User: A tryptophan ends the target's chain, its broad aromatic ring available to a binder. The target is protocatechuate 3,4-dioxygenase subunit alpha from Actinomycetota, perhaps one domain of it, and the binder is a nanobody.
Target sequence: MRPTPSQTVGPFFRFGLEWLESGQPRIAENSGIITIHGRVLDGEGQAVPDALVELYQEGSPSDSGSSFYRRLVDEDGRFEVDTLMPISVDADQAPHLDVNVFARGLMQRLVTRVYFEGQDANRVDPILNLVHESRRQSLVAKRTDRGFEFDIRLQGDRETVFFAW
Starting nanobody: QVQLQESGGGLVQAGGSLRLSCAASGTDFSLNSMGWYRQAPGKEREFVATINSDGSTYYADSVKGRFTISRDNAKNTVYLQMNSLKPEDTAVYYCAVVVPRSPFKVYWGQGTQVTVSS

Predicted complex (target, then binder):
């Protein structure tokens, strides 16, 4: 168990060695393809140009390995992934991707999740409900005309909620 | 294998109180987060309350000030004290346990019926 300066909530998260997959129907409007994009930012809002972002969808039906994405950010801290809209692993979790963030100066990976604006299931998601209601929005990617925007803020008063162990 | 046993439901008059219990086995309760959810007939399940491993708690607006969630790690049990019950609180109440592993694992109890008569 390790307390962090982030607004991380329990439970303790033991980093897994394996990502799970399963086939499930897509919820997306037509093809289910969405773009997730954002920046990794420090506590002063500056790009973290050495960051590596991993995104994993448990239970994705993708046959191309598209359930796992690994992205080095660019010089502006930006990353981008095209993926199928995630489907719930069970009826009680909202669509989400599990997210790992690595950067120089971090002693260990940071663990979070990205959820999607407009999903009614977010209100009853057991993981989101562990987070104070005023901070849940840090885990919810904002819908735009071209996809979903998810900035990852490593510190500061608007920092992303991370799960600590 | 995590097992959850809920108890404490029943019929109660409006304004009354009930205490729900959910005993868990097969997991280290001190590391888990737990919550209560409810589902009325013909309605979607809704969040009621959660308690994290560090003791922090959060409540749905509809129950704030009337319901209190608590935990007893020595007994591996989570409680929901429900006071000032209203007919609108009538539902099946489900205990949920979030086990911290990758990915997070959620276990649900079988549910216990709470009926609040006017």
């Amino acid at each position: 168990m390790r307390p962090t300066p982030s607004q991380t909530v329990g439970p303790f998260f033991r980093f897994g060695l394996e990502w799970l997959e399963s086939g499930q129907p897509r919820i997306a409007e037509n093809s289910g393809i969405i773009t997730i994009h954002g920046r990794v930012l420090d506590g002063e809002g500056q790009a973290v140009p050495d960051a590596l972002v991993e995104l994993y969808q448990e239970g994705s039906p993708s046959d191309s390995g598209s359930s796992f994405y690994r992205r080095l950010v660019d010089e502006d801290g930006r990353f981008e992934v095209d993926t199928l809209m995630p489907i719930s692993v069970d009826a009680d979790q909202a669509p989400h991707l599990d997210v790992n963030v690595f950067a120089r100066g971090l002693m260990q990976r940071l663990v979070t999740r990205v959820y999607f604006e407009g999903q009614d299931a977010n209100r009853v998601d057991p993981i989101l409900n562990l987070v104070h209601e005023s901070r849940r929005q840090s885990l919810v990617a904002k819908r735009t005309d071209r996809g979903f925007e998810f900035d990852i803020r490593l510190q500061g008063d608007r920092e992303t909620v991370f799960f600590a162990w | 294998q995590v097992q959850l046993q809920e108890s404490g439901g029943g019929l109660v008059q409006a304004g009354g109180s009930l205490r729900l219990s959910c005993a868990a086995s097969g997991t280290d309760f001190s590391l888990n987060s737990m919550g209560w959810y409810r589902q009325a007939p013909g309605k979607e399940r809704e969040f009621v309350a959660t308690i994290n491993s560090d003791g922090s708690t959060y409540y749905a607006d509809s129950v704030k000030g009337r319901f209190t969630i608590s935990r007893d790690n020595a007994k591996n049990t989570v409680y929901l004290q429900m006071n000032s019950l209203k007919p609108e609180d009538t539902a099946v109440y489900y205990c949920a346990v979030v086990v911290p592993r990758s990915p997070f694992k959620v276990y649900w109890g079988q549910g216990t019926q709470v009926t609040v008569s006017s």
What does the site look like, and how far can the answers be trusted?

Model: Everything here, structures and outcomes alike, is a model's prediction, not a laboratory measurement. Residues are numbered sequentially along each chain. The tryptophan is the target's Trp165. Near it lie greasy residues, including Ile127, Leu130 and Phe163, while the acidic Asp92 and Glu58 offer charge. The starting nanobody is modelled to reach this surface with all three CDRs and some framework residues. Each candidate is compared with the running best, which at first is this starting design.

User: Begin with CDR2. What does N52D do there?

Model: N52D is strongly disfavored by the calculation, so the running best keeps Asn52. The binder's Asn52 hydrogen-bonds to the backbone of the target's Leu130 and also rests against that residue. With Asp52, the model no longer settles on a trustworthy interface. The two side chains are nearly equal in size, so the likely problem is the exchange of a neutral amide for a negative charge.

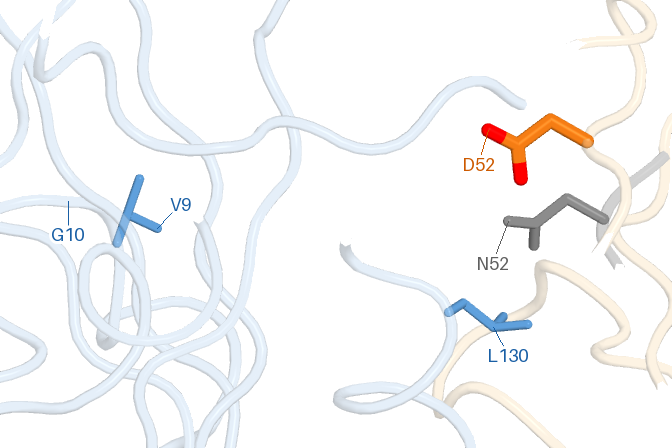
Close-up of N52D, with the old side chain in gray, the new one in orange and the target's residues, including Leu130, in blue. The close-ups each come from a single predicted structure, whose polar contacts are dashed; the discussion ignores those that don't recur across predictions.

User: The next candidate pairs two CDR3 mutations, V98I and K105R. How does the pair fare?

Model: Together, V98I and K105R are favored by the calculation, and both are carried forward. Ile98 keeps Val98's contacts with the target's Pro126, Ile127 and Leu130. Lys105 has no lasting partner on the target, whereas Arg105 forms a salt bridge with the target's Glu58. Elsewhere, the binder's Trp108 loses its hydrogen bond to the target's Asp92. A slightly larger greasy side chain and a new pairing of opposite charges could both help, but this candidate cannot divide the credit between them.

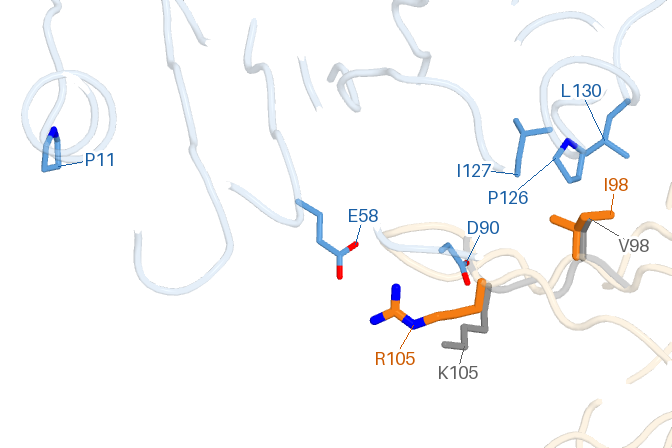
Close-up of V98I and K105R, with the target's Glu58, Pro126, Ile127 and Leu130 among the residues drawn.

User: Pro100 is also in CDR3. What if P100L replaces it with another greasy residue?

Model: The calculation strongly disfavors P100L, and Pro100 stays. In the running best, Pro100 lies against the target's Trp165; Leu100 turns up against Leu130 instead. Neighbors change too. The binder's Phe104 gives up Trp165 and gains Val111, Tyr37 trades Val124 for Pro126, and Asn52 loses its packing against Leu130. Both side chains are nonpolar, so polarity does not explain the drop. Leucine's bulkier, more flexible side chain may disturb the surrounding contacts.

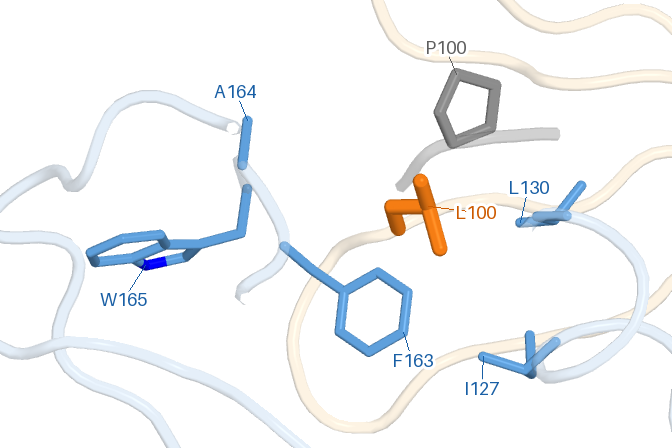
Close-up of P100L near the target's Ile127, Leu130, Phe163, Ala164 and Trp165.

User: Phe104 sits further along the same loop. Does F104V keep enough of its greasy character?

Model: F104V is strongly disfavored by the calculation, leaving the running best unchanged. Phe104 contacts the target's Ile127, Phe163 and Trp165, while the Val104 version yields no interface the model trusts. Valine is nonpolar but smaller and has no aromatic ring, so it probably cannot fill the same space.

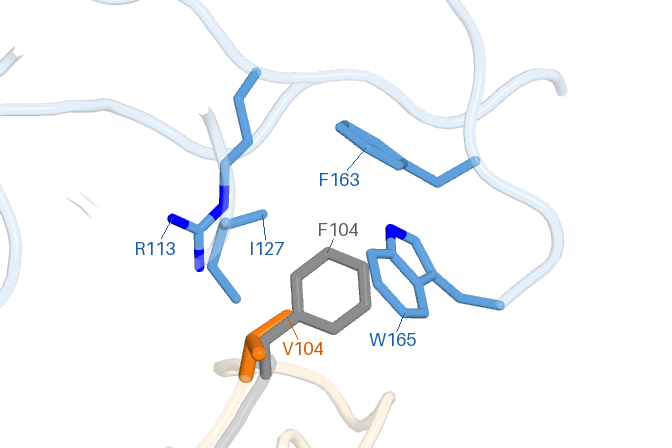
Close-up of F104V, with the target's Arg113, Ile127, Phe163 and Trp165 drawn.

User: Then consider a long side chain at that position. What about F104R?

Model: F104R, too, is strongly disfavored by the calculation, and Phe104 remains. The same contacts with Ile127, Phe163 and Trp165 are at stake, and again no reliable interface is predicted. Arginine has the length but brings a positive charge to a mostly greasy part of the target, which is a plausible reason for the failure.

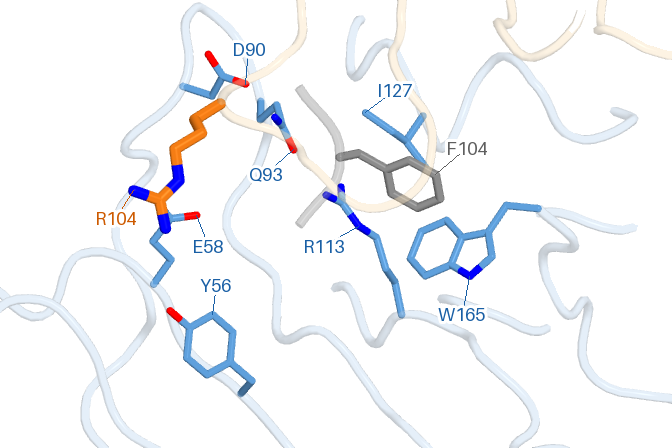
Close-up of F104R laid onto the earlier design's pose, near the target's Glu58, Gln93, Arg113, Ile127 and Trp165.

User: Arg101 carries a charge already, also in CDR3. What happens when R101L removes it?

Model: R101L is neutral in the calculation, so it is not carried forward. Arg101 only grazes the target's Trp165, and Leu101 makes no lasting contact at all. With so little touching the target before or after, a change of charge and shape here has little to act on.

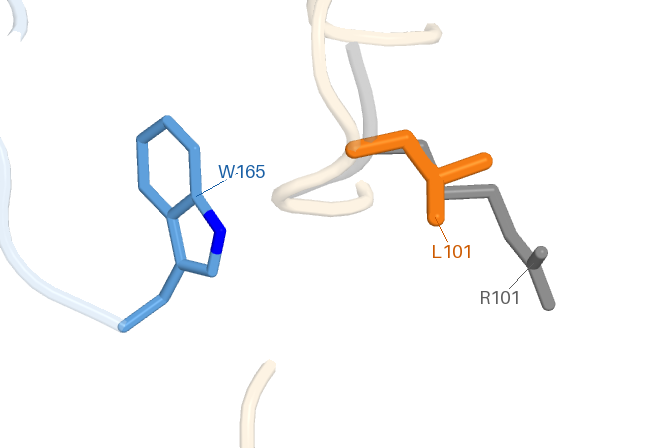
Close-up of R101L beside the target's Trp165.

User: Back to CDR2. Could N52Y use an aromatic ring against Leu130?

Model: N52Y is strongly disfavored by the calculation, and Asn52 is kept. Asn52 still offers its hydrogen bond to the backbone of the target's Leu130, plus packing against the same residue. The model finds no dependable placement for the Tyr52 version. Tyrosine is much larger and lacks the amide, so it probably does not fit the role of the compact asparagine.

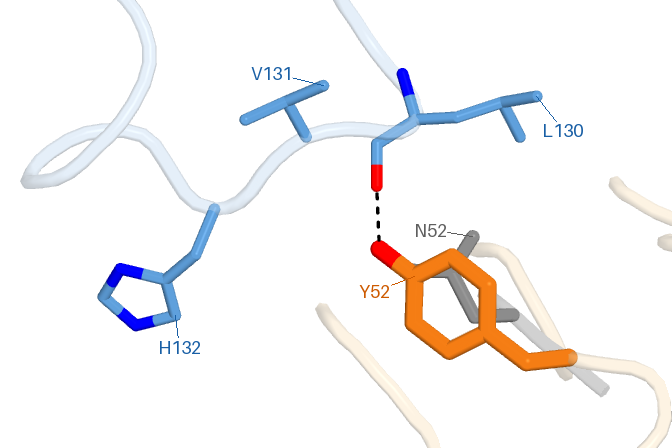
Close-up of N52Y, with the target's Leu130, Val131 and His132 drawn.

User: Tyr58, at the far end of CDR2, already has a ring. What does Y58N do?

Model: Y58N is favored by the calculation and joins the running best. Tyr58 leans on the target's Leu130, Val131 and His132. Asn58 gives up that packing and instead hydrogen-bonds to the backbone of Asn129 and Leu130. The binder's Thr50 also gains a hydrogen bond to the backbone of Asn129 and packs against that residue, while Asn52 keeps its hydrogen bond but loses its packing on Leu130. A small polar amide seems to suit this exposed stretch of backbone better than a bulky ring.

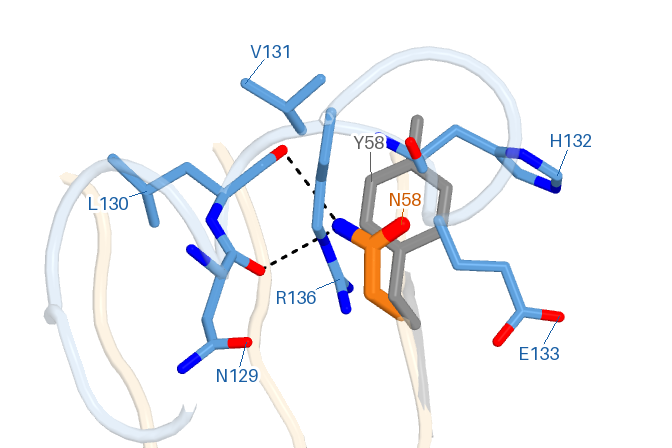
Close-up of Y58N, with the target's Asn129, Leu130, Val131, His132, Glu133 and Arg136 drawn.

User: Now N58M in CDR2 together with I98R in CDR3. What is the verdict?

Model: The pair N58M and I98R is strongly disfavored by the calculation, and neither mutation is kept. Asn58 supplies the hydrogen bonds to the backbone of the target's Asn129 and Leu130, and Ile98 rests on Pro126, Ile127 and Leu130. With both replaced, no convincing interface is predicted. Methionine cannot replace the amide's hydrogen bonds, and arginine puts a charge where a greasy side chain sat. Either could be to blame; the pair does not show which.

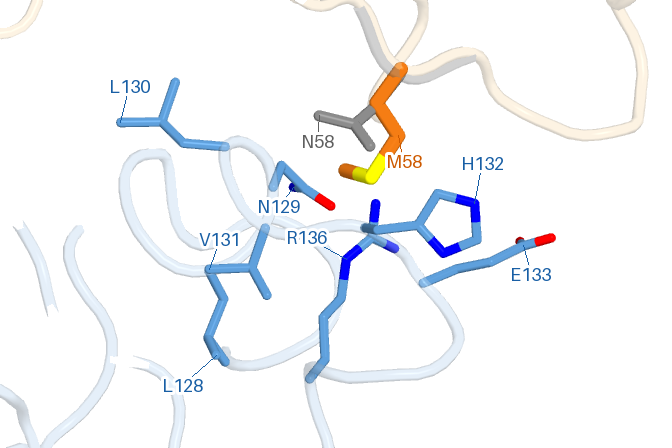
Close-up of N58M laid onto the earlier design's pose, with the target's Asn129, Leu130, Val131 and Arg136 among the residues drawn.

User: Ser102 has no lasting contact with the target. Does S102P in CDR3 change that?

Model: S102P is favored by the calculation and is carried forward. Pro102 reaches the target's Val111 and Trp165, where Ser102 had no steady partner. The binder's Phe104 gains Asp98 and Val111 but leaves Trp165, Arg45 adds a hydrogen bond to the backbone of Asp92, and Ile98 loses Ile127. A nonpolar side chain probably suits Val111 and Trp165 better than a small polar one.

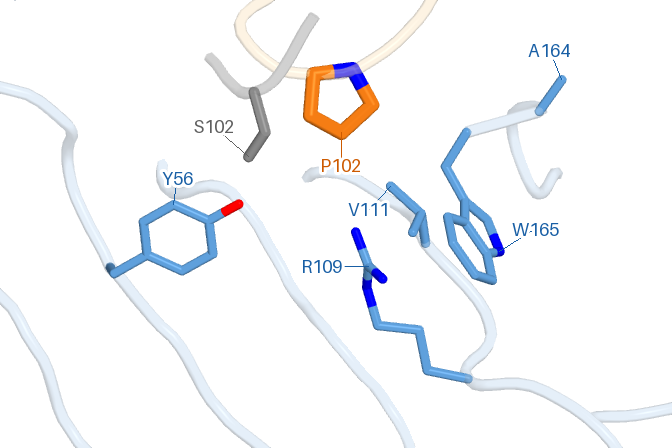
Close-up of S102P, with the target's Tyr56, Arg109, Val111, Ala164 and Trp165 drawn.

User: Next, S33T in CDR1 comes with N52S in CDR2. Do these small polar swaps work?

Model: S33T with N52S is strongly disfavored by the calculation, so both original residues stay. Thr33 still packs against the target's Leu130, as Ser33 does. Ser52, however, loses Asn52's hydrogen bond to the backbone of Leu130 and finds no lasting contact. Three framework contacts also go: Tyr37 with Val124, Arg45 with the backbone of Asp92, and Phe47 with Asn129. A new salt bridge between the binder's Glu44 and the target's Arg123 does not compensate. Serine may be too short to replace asparagine, though the pairing leaves S33T's share unknown.

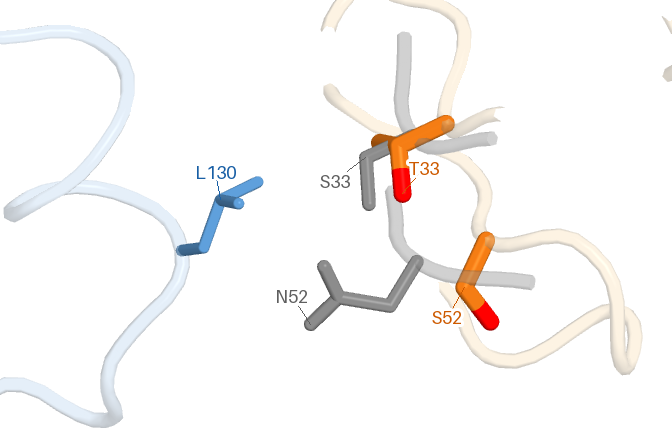
Close-up of S33T and N52S near the target's Leu130.

User: The loop around Pro100 has changed since P100L was first considered. How does P100L look now?

Model: P100L is disfavored by the calculation, by a smaller margin than in its earlier background, and Pro100 stays. Pro100 now only brushes the target's Leu130, Phe163 and Ala164. Leu100 packs more firmly against Phe163, yet the binder's Pro102 loses Val111, and Ile98 exchanges Pro126 for Ile127. As before, the bulkier, more flexible leucine may unsettle its neighbors, even while improving its own contact.

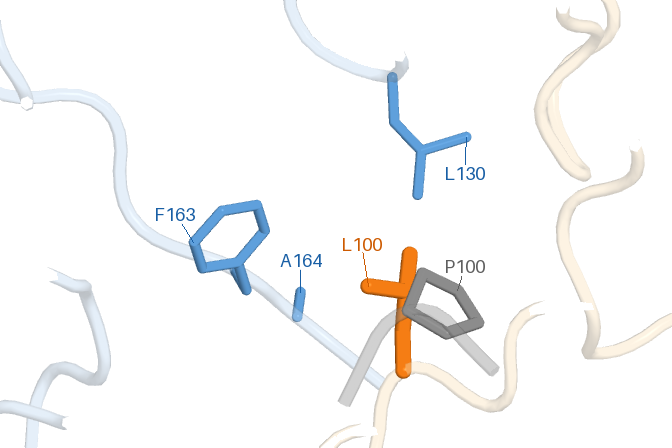
Close-up of P100L in the updated design, with the target's Leu130, Phe163 and Ala164 drawn.

User: Arg105 arrived alongside another mutation. What does R105K say about it?

Model: R105K is neutral in the calculation, and the running best keeps Arg105. The earlier salt bridge with the target's Glu58 is no longer a steady feature of the running best, and Lys105 makes no steady contact either. Ile98 does lose its packing on Pro126. Since both side chains are positively charged and neither holds a partner, the near tie is understandable. It also leaves arginine's part in the earlier gain uncertain.

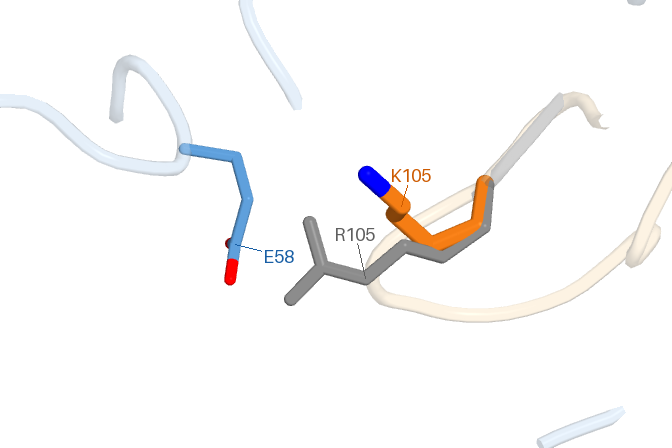
Close-up of R105K near the target's Glu58.

User: Pro103 lies between Pro102 and Phe104. Is P103I tolerated?

Model: P103I is disfavored by the calculation, so Pro103 remains. Its own contact hardly explains that, because proline and isoleucine both merely skim the target's Glu58. The differences lie nearby: Pro102 loses Val111, Phe104 loses its backbone hydrogen bond to Gln93, and Arg45 loses its hydrogen bond to the backbone of Asp92. Ile98 regains Ile127. Isoleucine's different size and shape may disturb the loop, but that is only an inference.

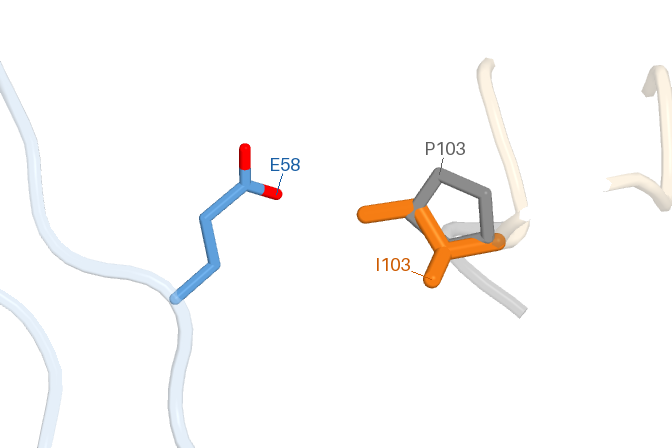
Close-up of P103I beside the target's Glu58, with the old binder laid onto the new pose.

User: Another CDR2 pair: N52V and N58D. Could a greasy contact and a new charge replace the two asparagines?

Model: N52V with N58D is disfavored by the calculation, and both asparagines stay. Val52 packs on the target's Leu130 but loses the hydrogen bond to its backbone. Asp58 forms a salt bridge with Arg136 in place of Asn58's hydrogen bonds to the backbone of Asn129 and Leu130. Thr50 also loses its hydrogen bond and packing at Asn129, and Arg45 its hydrogen bond to the backbone of Asp92; Tyr37 gains Pro126. The new contacts apparently do not repay the lost polar ones, and the two mutations cannot be judged separately.

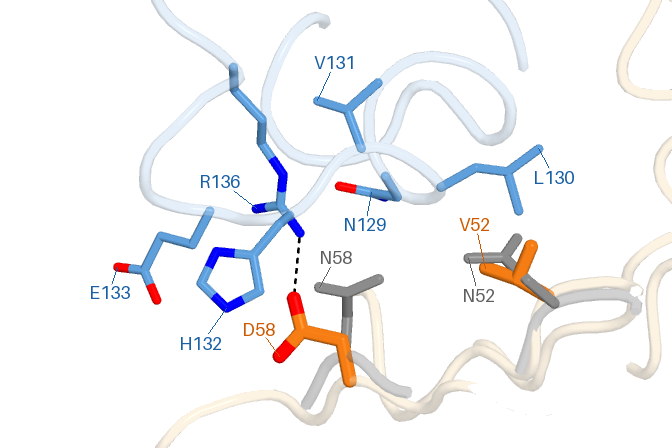
Close-up of N52V and N58D, with the target's Asn129, Leu130, Glu133 and Arg136 among the residues drawn.

User: At position 104, what does F104G show about side chain versus backbone?

Model: F104G is strongly disfavored by the calculation, and Phe104 stays. Gly104 keeps the backbone hydrogen bond to the target's Gln93 but loses the side chain's packing on Asp98, Val111, Arg113, Ile127 and Phe163. Pro100 moves onto Ile127 and Leu130, and Pro102 onto Asp98, while Thr50 loses Asn129 and Trp108 loses Pro126. The backbone bond evidently cannot stand in for the large aromatic side chain.

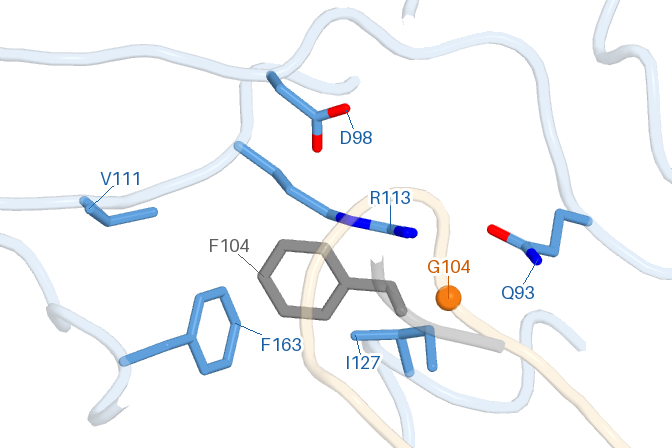
Close-up of F104G, with the target's Gln93, Asp98, Val111, Arg113, Ile127 and Phe163 drawn.

User: Which design stands at the end?

Model: The overall best is the starting nanobody with V98I, K105R, Y58N and S102P. The calculation favors it by a large margin over the start, and its interface is predicted with confidence. Whether it really binds is unknown.
Final design: QVQLQESGGGLVQAGGSLRLSCAASGTDFSLNSMGWYRQAPGKEREFVATINSDGSTNYADSVKGRFTISRDNAKNTVYLQMNSLKPEDTAVYYCAVIVPRPPFRVYWGQGTQVTVSS

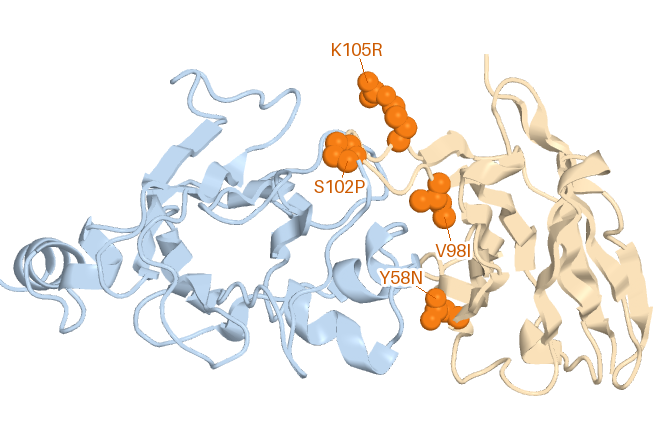
The whole final complex, with the target in pale blue, the binder in pale orange and the side chains that differ from the start as orange spheres.

User: What, then, does this target want from a binder?

Model: The predictions favor a large aromatic side chain at binder position 104, set among the target's Val111, Ile127 and Phe163. Phenylalanine fits; valine, arginine and glycine all fail there.

In CDR2, they favor compact, neutral amides facing the backbone of the target's Asn129 and Leu130. Asn52 is the firmest case, since aspartate and tyrosine each fail alone; serine and valine also lose, but in paired candidates. At position 58, asparagine beats tyrosine, while the evidence against methionine and aspartate comes only from pairs.

In CDR3, position 98 suits a greasy side chain against Pro126 and Leu130. Isoleucine's edge over valine is not isolated, nor is the harm from arginine. Proline is favored over serine at 102, over leucine at 100 and over isoleucine at 103, though at 103 direct contact does not explain why. Positions 101 and 105 look permissive in the swaps tried.

The framework contributes as well: Arg45 pairs with the acidic Asp92, and Tyr37, Phe47 and Trp108 add contacts, although none of these four is mutated here. What the predictions advise against is shrinking or charging position 104, giving up the amide at 52, and assuming that a new contact or salt bridge will pay for the neighboring contacts it displaces.